Interviewer: What is the target?

Designer: A DUF3598 domain-containing protein from Sandaracinus amylolyticus, possibly just one domain of it.

Interviewer: And the site?

Designer: A helix rich in alanine and arginine, with neighbouring loops and strands. Every structure and outcome here is computed; none comes from measurement.

Interviewer: The target sequence is: MSRETPALSYYRACAGAWRGDVTFAISDPARFAAASLSAIDRARVRATCAIRARIDTSVTVLSEREVLHTTRITQLGMPSLVGREVITLREDGRTFTMHVHHRMAPFFVARESGPFEGEVDADGRRATYHLALFGVPMLQVGSRDGDHVTLVQTTAWSTSDQRLARVR

The starting 66-residue minibinder is: MRRPYEPTVPADASEDEAAQAILEAAASAMGVSVEELKRRVAQPVLVLPIEEDDGSIRFVALVEDD

Co-folded model of the target and the binder:
């Protein structure tokens, strides 16, 4: 009877399984050159820019307040990244917190991080996340258009673009 | 008969040279060209850098089968 909040509406619409690709680009070469990275990590970033990674995700709405998002990214030169994100929707119907557990198979370097803050726009179409992965601050913007989802992640010097289609 | 290609770059190799070597190691381990590798959605390939005694880096690729 009552109208869904924008945040709950967004995640209910995203519920299901998704598959797609991830592309990665250096958006600011000068900042990349100045970044505190090893020479090998710089080479890995360059190699990553030349390929497309595979991404598989699922979104499960556990309750009106809790959402589980899981992710597997398979990419060249790095172990597969496996992520589990627990999103807790706030009573304001717009904002949420997110706790993240990531691990890299097969060597299972695990990291828990969070809570991170996010919000869904008033139309329930776009989610913005303020997070950090492996210590790198990151802005993530997700949006859904029917059976397609786009997630764009940006750092000081990089952009990744995830393009997903619903599988079920 | 089959030898995995393990390209080596000198210690002072540019980022582009090292990145190309990573792609070549992966492509060789998958049995495809680098051009074909770039056209595919990536498969799980781990490329390990091994530092040699002279400071050069050898790249070894490990491919996980389906």
């Amino acid at each position: 009877m009552s109208r869904e909040t924008p945040a709950l509406s967004y995640y209910r619409a995203c519920a299901g399984a998704w598959r797609g690709d991830v592309t990665f680009a250096i958006s600011d070469p000068a900042r990349f050159a100045a970044a505190s990275l090893s020479a090998i990590d710089r080479a890995r970033v360059r190699a990553t820019c030349a390929i497309r990674a595979r991404i598989d995700t699922s979104v499960t709405v556990l309750s009106e307040r809790e959402v589980l998002h899981t992710t597997r990214i398979t990419q060249l030169g790095m172990p597969s990244l496996v992520g589990r994100e627990v999103i807790t929707l706030r009573e304001d119907g717009r904002t949420f917190t997110m706790h993240v557990h990531h691990r890299m198979a097969p060597f299972f370097v695990a990291r828990e991080s969070g809570p991170f803050e996010g919000e869904v726009d008033a139309d329930g179409r776009r989610a913005t996340y303020h997070l950090a992965l492996f210590g790198v601050p990151m802005l993530q913007v997700g949006s859904r258009d029917g059976d397609h989802v786009t997630l764009v992640q940006t750092t000081a010097w990089s952009t990744s673009d995830q393009r997903l289609a619903r599988v079920r | 008969m089959r030898r995995p290609y393990e390209p080596t770059v000198p210690a002072d190799a540019s980022e582009d040279e090292a990145a190309q070597a990573i792609l070549e190691a992966a492509a060789s381990a998958m049995g495809v060209s680098v051009e074909e590798l770039k056209r595919r959605v990536a498969q799980p390939v781990l490329v390990l850098p091994i530092e040699e005694d002279d400071g050069s880096i050898r790249f070894v690729a490990l491919v996980e089968d389906d």

What does the binder mutation L23R do?

Designer: L23, in the binder's first helix, rests on target A47 and A50. Arginine is expected to reduce affinity sharply, and no reliable pose emerges. A long, charged side chain probably suits this nonpolar patch poorly.

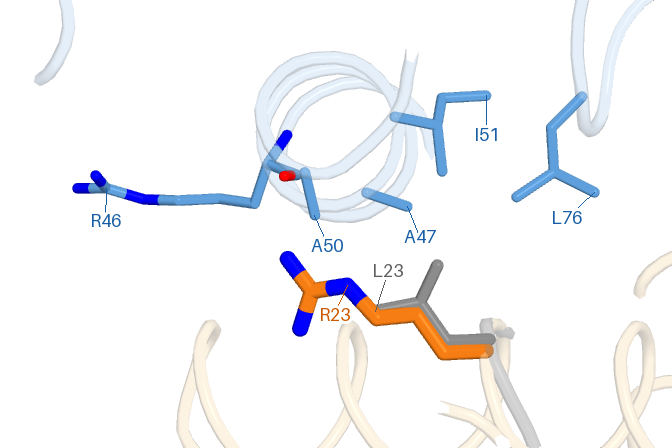
L23R overlaid on the earlier pose near target A47 and A50, with the old side chain gray, the new orange and target residues blue. In every panel, a dashed line is a polar contact in that particular model; the text counts only contacts that most of the models share.

Interviewer: What about I22Q, next door?

Designer: I22 lies against target A43, R44 and A47. The variant ranks far worse, with no dependable placement. Burying a polar amide against alanines is the likely cost.

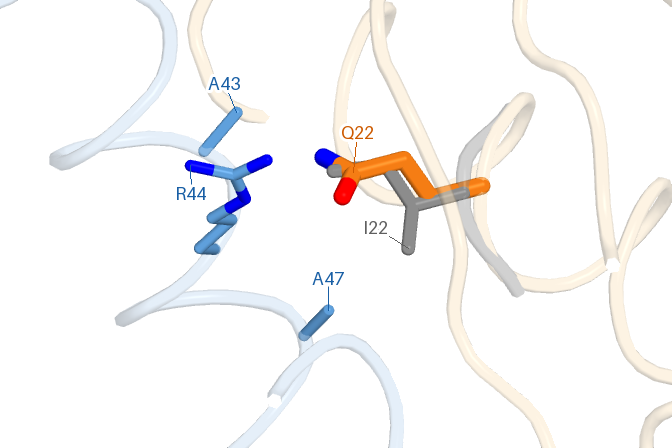
I22Q overlaid on the earlier pose near target A43, R44 and A47.

Interviewer: And A18M/L46Y?

Designer: A18, in the same helix, grazes target A43; L46, in the first strand, touches target P79. The pair is expected to enhance affinity and becomes the running best. M18 covers target A39 and A43, while Y46 hydrogen-bonds to target R44 and lies against it, G77, M78, P79 and F107. Broader coverage probably outweighs contacts lost at binder V45 and I57, though neither mutation can take sole credit.

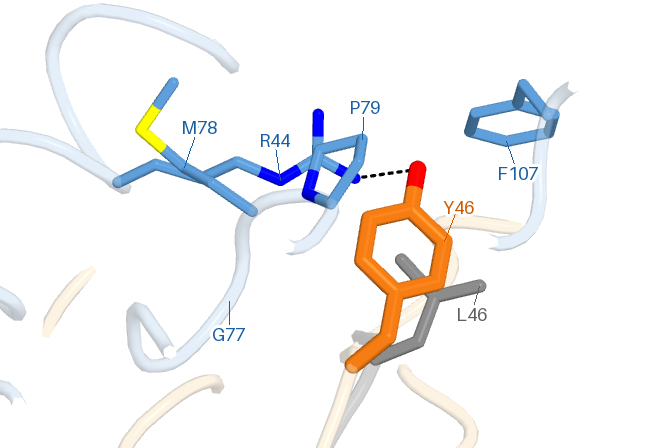
L46Y with target R44, G77, M78, P79 and F107.

Interviewer: How does P44E fare?

Designer: Binder P44, in the loop before that strand, touches target T74. The ranking hardly moves, so proline stays. Glutamate keeps that contact and adds a salt bridge to target R72, whose benefit may be offset by the cost of shedding water.

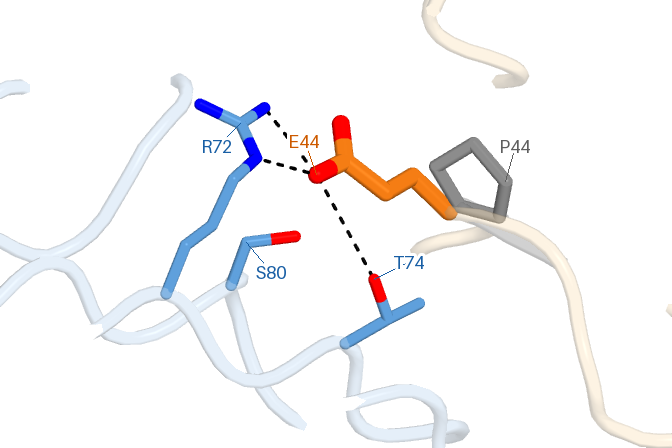
P44E with target R72, T74 and S80.

Interviewer: And R40Y, in the same loop?

Designer: Binder R40 only brushes target R52. Tyrosine ranks better and joins the running best. It lies against target R52 and R54, and backbone hydrogen bonds to R52 form from binder K38 and V41 as those from binder A42 and V47 disappear. An aromatic ring plausibly suits these arginines better than another positive charge.

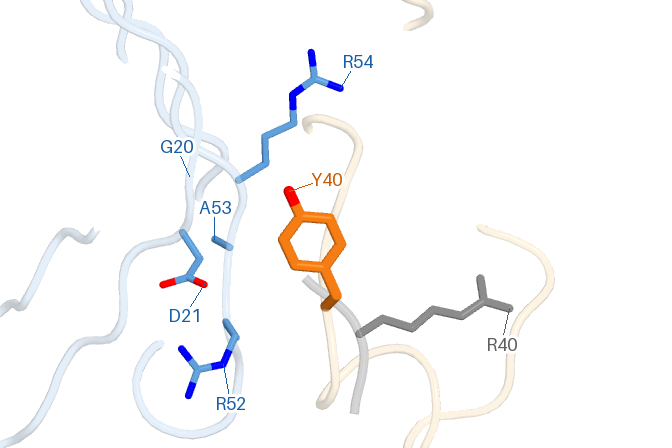
R40Y with target R52, A53 and R54.

Interviewer: What happens with E15W?

Designer: E15, in the first helix, forms salt bridges with target R42 and R46. Tryptophan is expected to reduce affinity greatly, and the pose becomes uncertain. Losing the charge pairing is the likely cause.

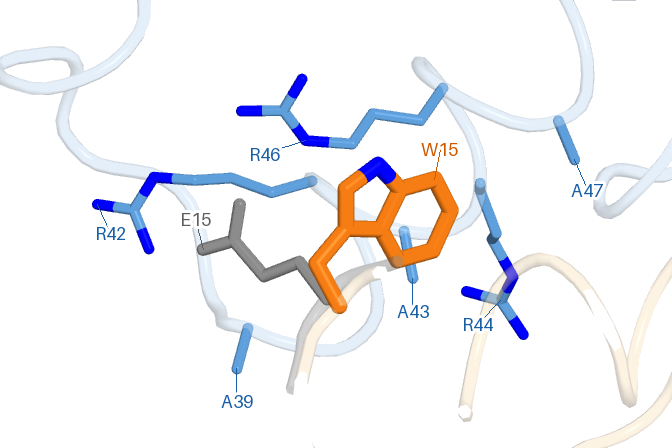
E15W overlaid on the earlier pose near target R42 and R46.

Interviewer: What does V41Q do?

Designer: Loop residue V41 touches target I51 and makes backbone hydrogen bonds with target R52 and R54. This step is expected to enhance affinity and gives a new running best. Glutamine keeps those contacts, reaches target A53, T74, Q75 and L76, and hydrogen-bonds to the backbone of T74 and L76. Its length and amide apparently let it tie two target segments together. Binder V47 also regains its hydrogen bond to target R44.

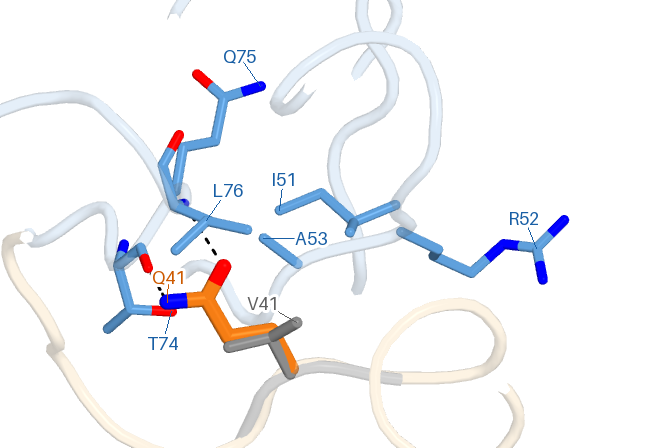
V41Q with target I51, A53, T74, Q75 and L76.

Interviewer: And D16P/Y40A?

Designer: D16, in the first helix, grazes target R46, and binder Y40 covers target R52 and R54. Together the mutations rank far worse, leaving no trustworthy pose. Proline may disturb the helix and alanine removes the ring, but their effects can't be separated.

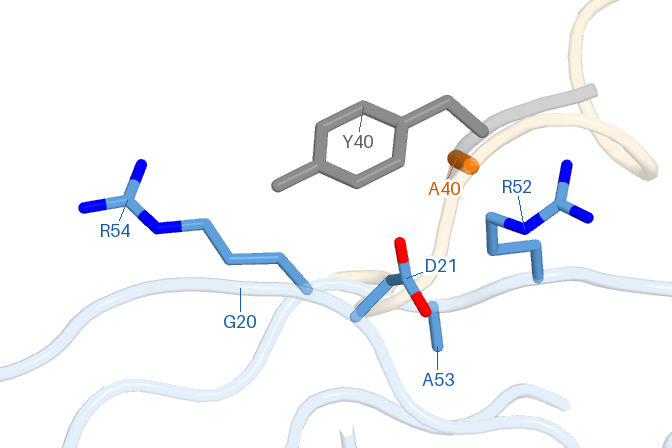
Y40A overlaid on the earlier pose near target R52 and R54.

Interviewer: What about E15I?

Designer: This replaces the glutamate paired with target R42 and R46. A large drop in affinity is predicted, again without a reliable pose. Isoleucine is much smaller than tryptophan, which points to the missing charge as the shared problem.

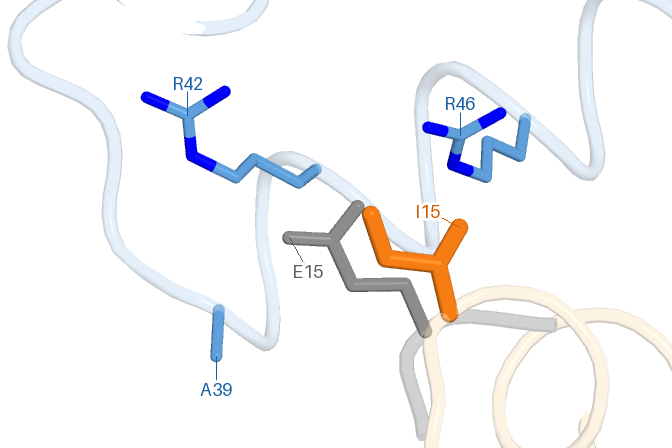
E15I overlaid on the earlier pose near target A39, R42 and R46.

Interviewer: And V47I?

Designer: Binder V47, in the first strand, hydrogen-bonds through its backbone to target R44. Expected affinity is essentially unchanged, and valine stays. Isoleucine keeps the bond, and its extra carbon finds no new partner.

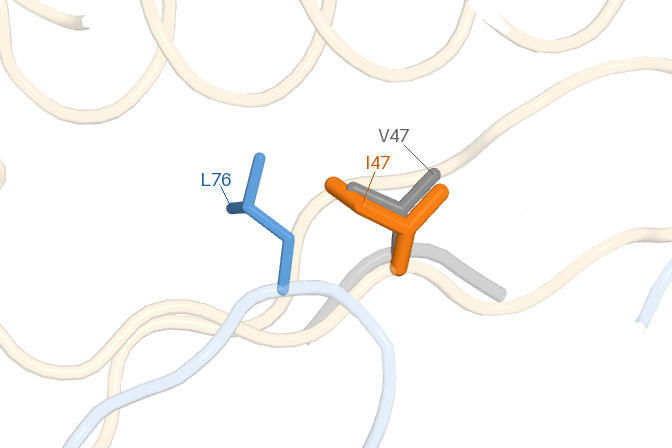
V47I with target L76.

Interviewer: How does R39Y/V47L turn out?

Designer: Binder R39, in the second helix, skims target R52, while binder V47 has that bond to target R44. The combination ranks far worse. Y39 still only skims R52; L47 touches target G77 but loses the bond. Hydrogen bonds from binder Q41 to target T74 and binder Y46 to target R44 also vanish. Leucine may shift the strand, though tyrosine could contribute.

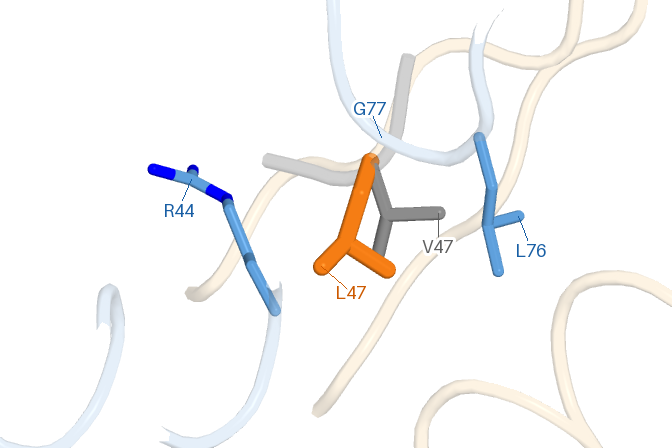
V47L with target R44, L76 and G77.

Interviewer: And L23F/L48F?

Designer: Binder L23 rests on target A47, and L48, in the first strand, grazes target R44. This step is expected to reduce affinity substantially. F23 adds target I51 and L76, and F48 meets target F107, but binder A19 comes away from target A43, R46 and A47. The added bulk may prop the helices apart.

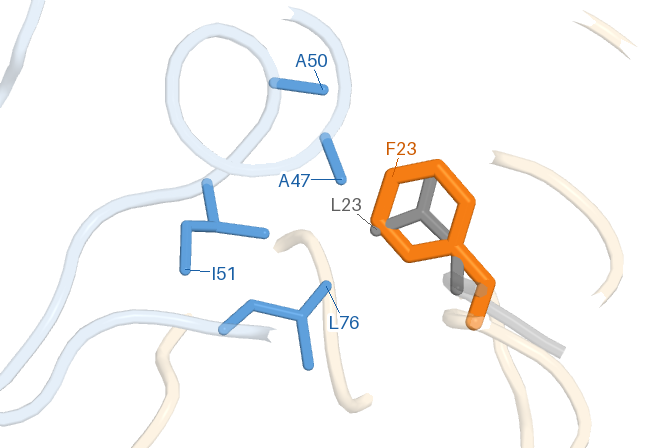
L23F with target A47, A50, I51 and L76.

Interviewer: What about Q41E/Y46L?

Designer: Binder Q41 hydrogen-bonds to the target backbone at T74 and L76, and Y46 engages target R44 and F107. The variant ranks far worse and has no convincing pose. Glutamate cannot donate hydrogen bonds as the amide does, and leucine lacks the ring and hydroxyl; either loss could matter.

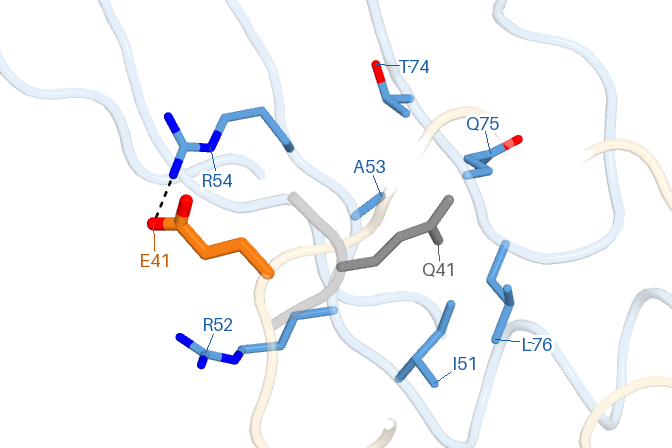
Q41E with target R52, R54, T74 and L76.

Interviewer: And Y40E?

Designer: Binder Y40 lies against target R52 and R54. Glutamate is expected to reduce affinity. It barely reaches R52, and binder Q41 loses its contact with target A53 and its backbone bond to R54. These arginines seem to favor a broad ring over either charge.

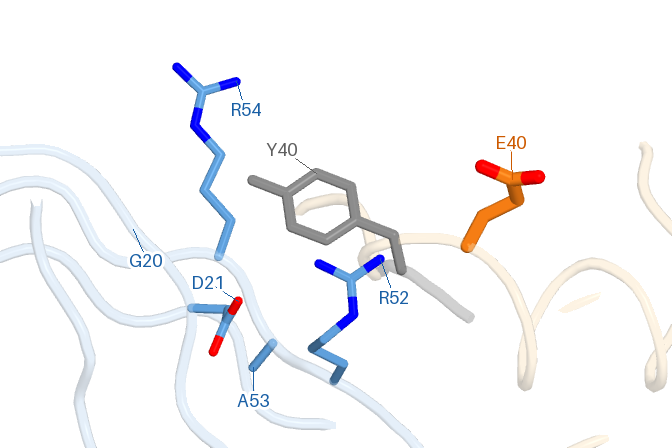
Y40E with target R52, A53 and R54.

Interviewer: What does E64Q do?

Designer: E64, in the binder's tail, forms a salt bridge with target R72. The variant ranks about level and isn't kept. Glutamine hydrogen-bonds to target S80 instead, perhaps an even trade.

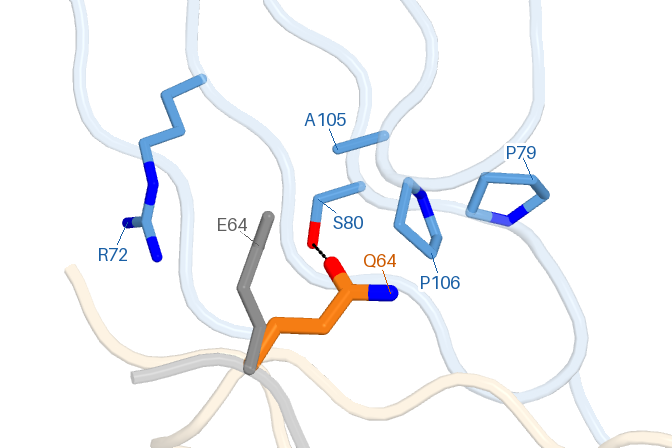
E64Q with target R72 and S80.

Interviewer: And L62V?

Designer: L62, in the second strand, touches target P106. Predicted affinity holds roughly steady, so leucine remains. Valine makes no lasting target contact, and binder Q41 and Y46 lose their respective links to target T74 and F107. The contacts don't explain why this costs so little.

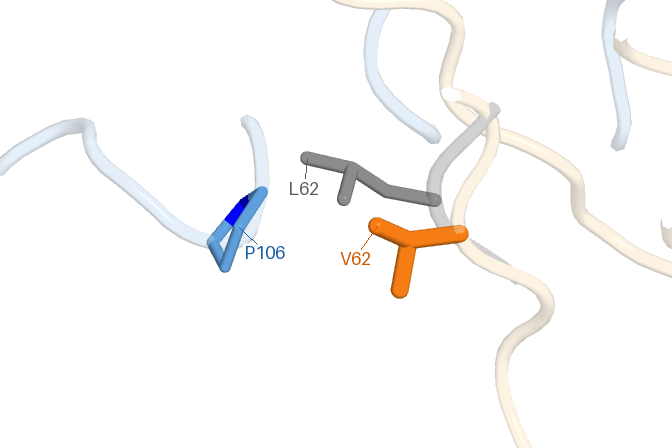
L62V with target P106.

Interviewer: What about D16W/M18L?

Designer: Binder D16 brushes target R46, and M18 covers target A39 and A43. The pair ranks far worse. W16 settles against R46 and L18 touches both alanines, while binder Q41 loses target A53 and its bond to T74. The binder may shift, but these contacts hardly account for so large a drop.

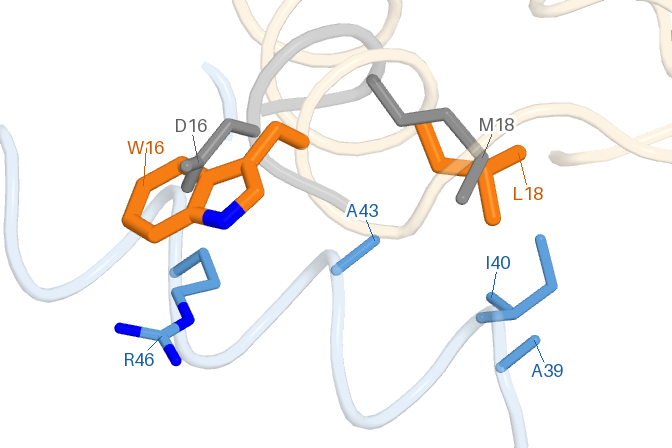
D16W/M18L with target A39, I40, A43 and R46.

Interviewer: Which design is best overall?

Designer: The one carrying A18M/R40Y/V41Q/L46Y. It ranks far better than the start, and its interface is predicted with confidence.

Its sequence is: MRRPYEPTVPADASEDEMAQAILEAAASAMGVSVEELKRYQAQPVYVLPIEEDDGSIRFVALVEDD

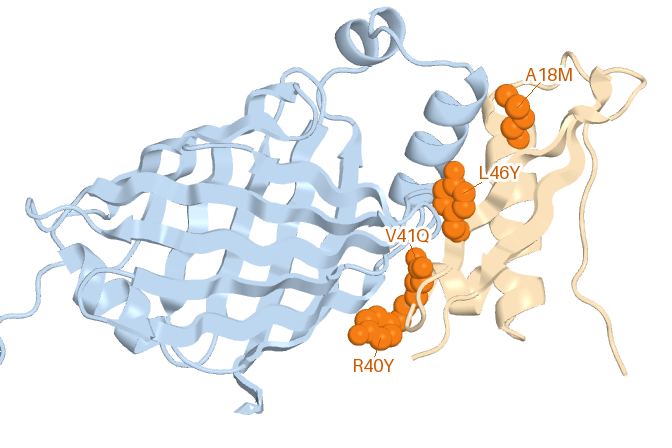
The final complex, target pale blue and binder pale orange, with side chains that differ from the start as orange spheres.

Interviewer: So what does this target want from a binder?

Designer: Along the binder's first helix, the predictions favor glutamate at 15, facing target R42 and R46, and closely fitting nonpolar residues, M18, A19, I22 and L23, over the target's alanines. In the binder's loop they favor an aromatic ring at 40, against target R52 and R54, and glutamine at 41, bonding to the target's backbone. In the first strand they favor valine or isoleucine at 47 and tyrosine at 46, beside target R44, although Y46, like M18, is never changed alone. Binder positions 44, 62 and 64 look more tolerant.

The predictions argue against removing the charge at 15, placing polar residues at 22 or 23, or putting a charge at 40. Paired mutations also suggest caution with extra bulk at 23 and proline within the helix. A new contact seems of little use when it displaces the existing fit.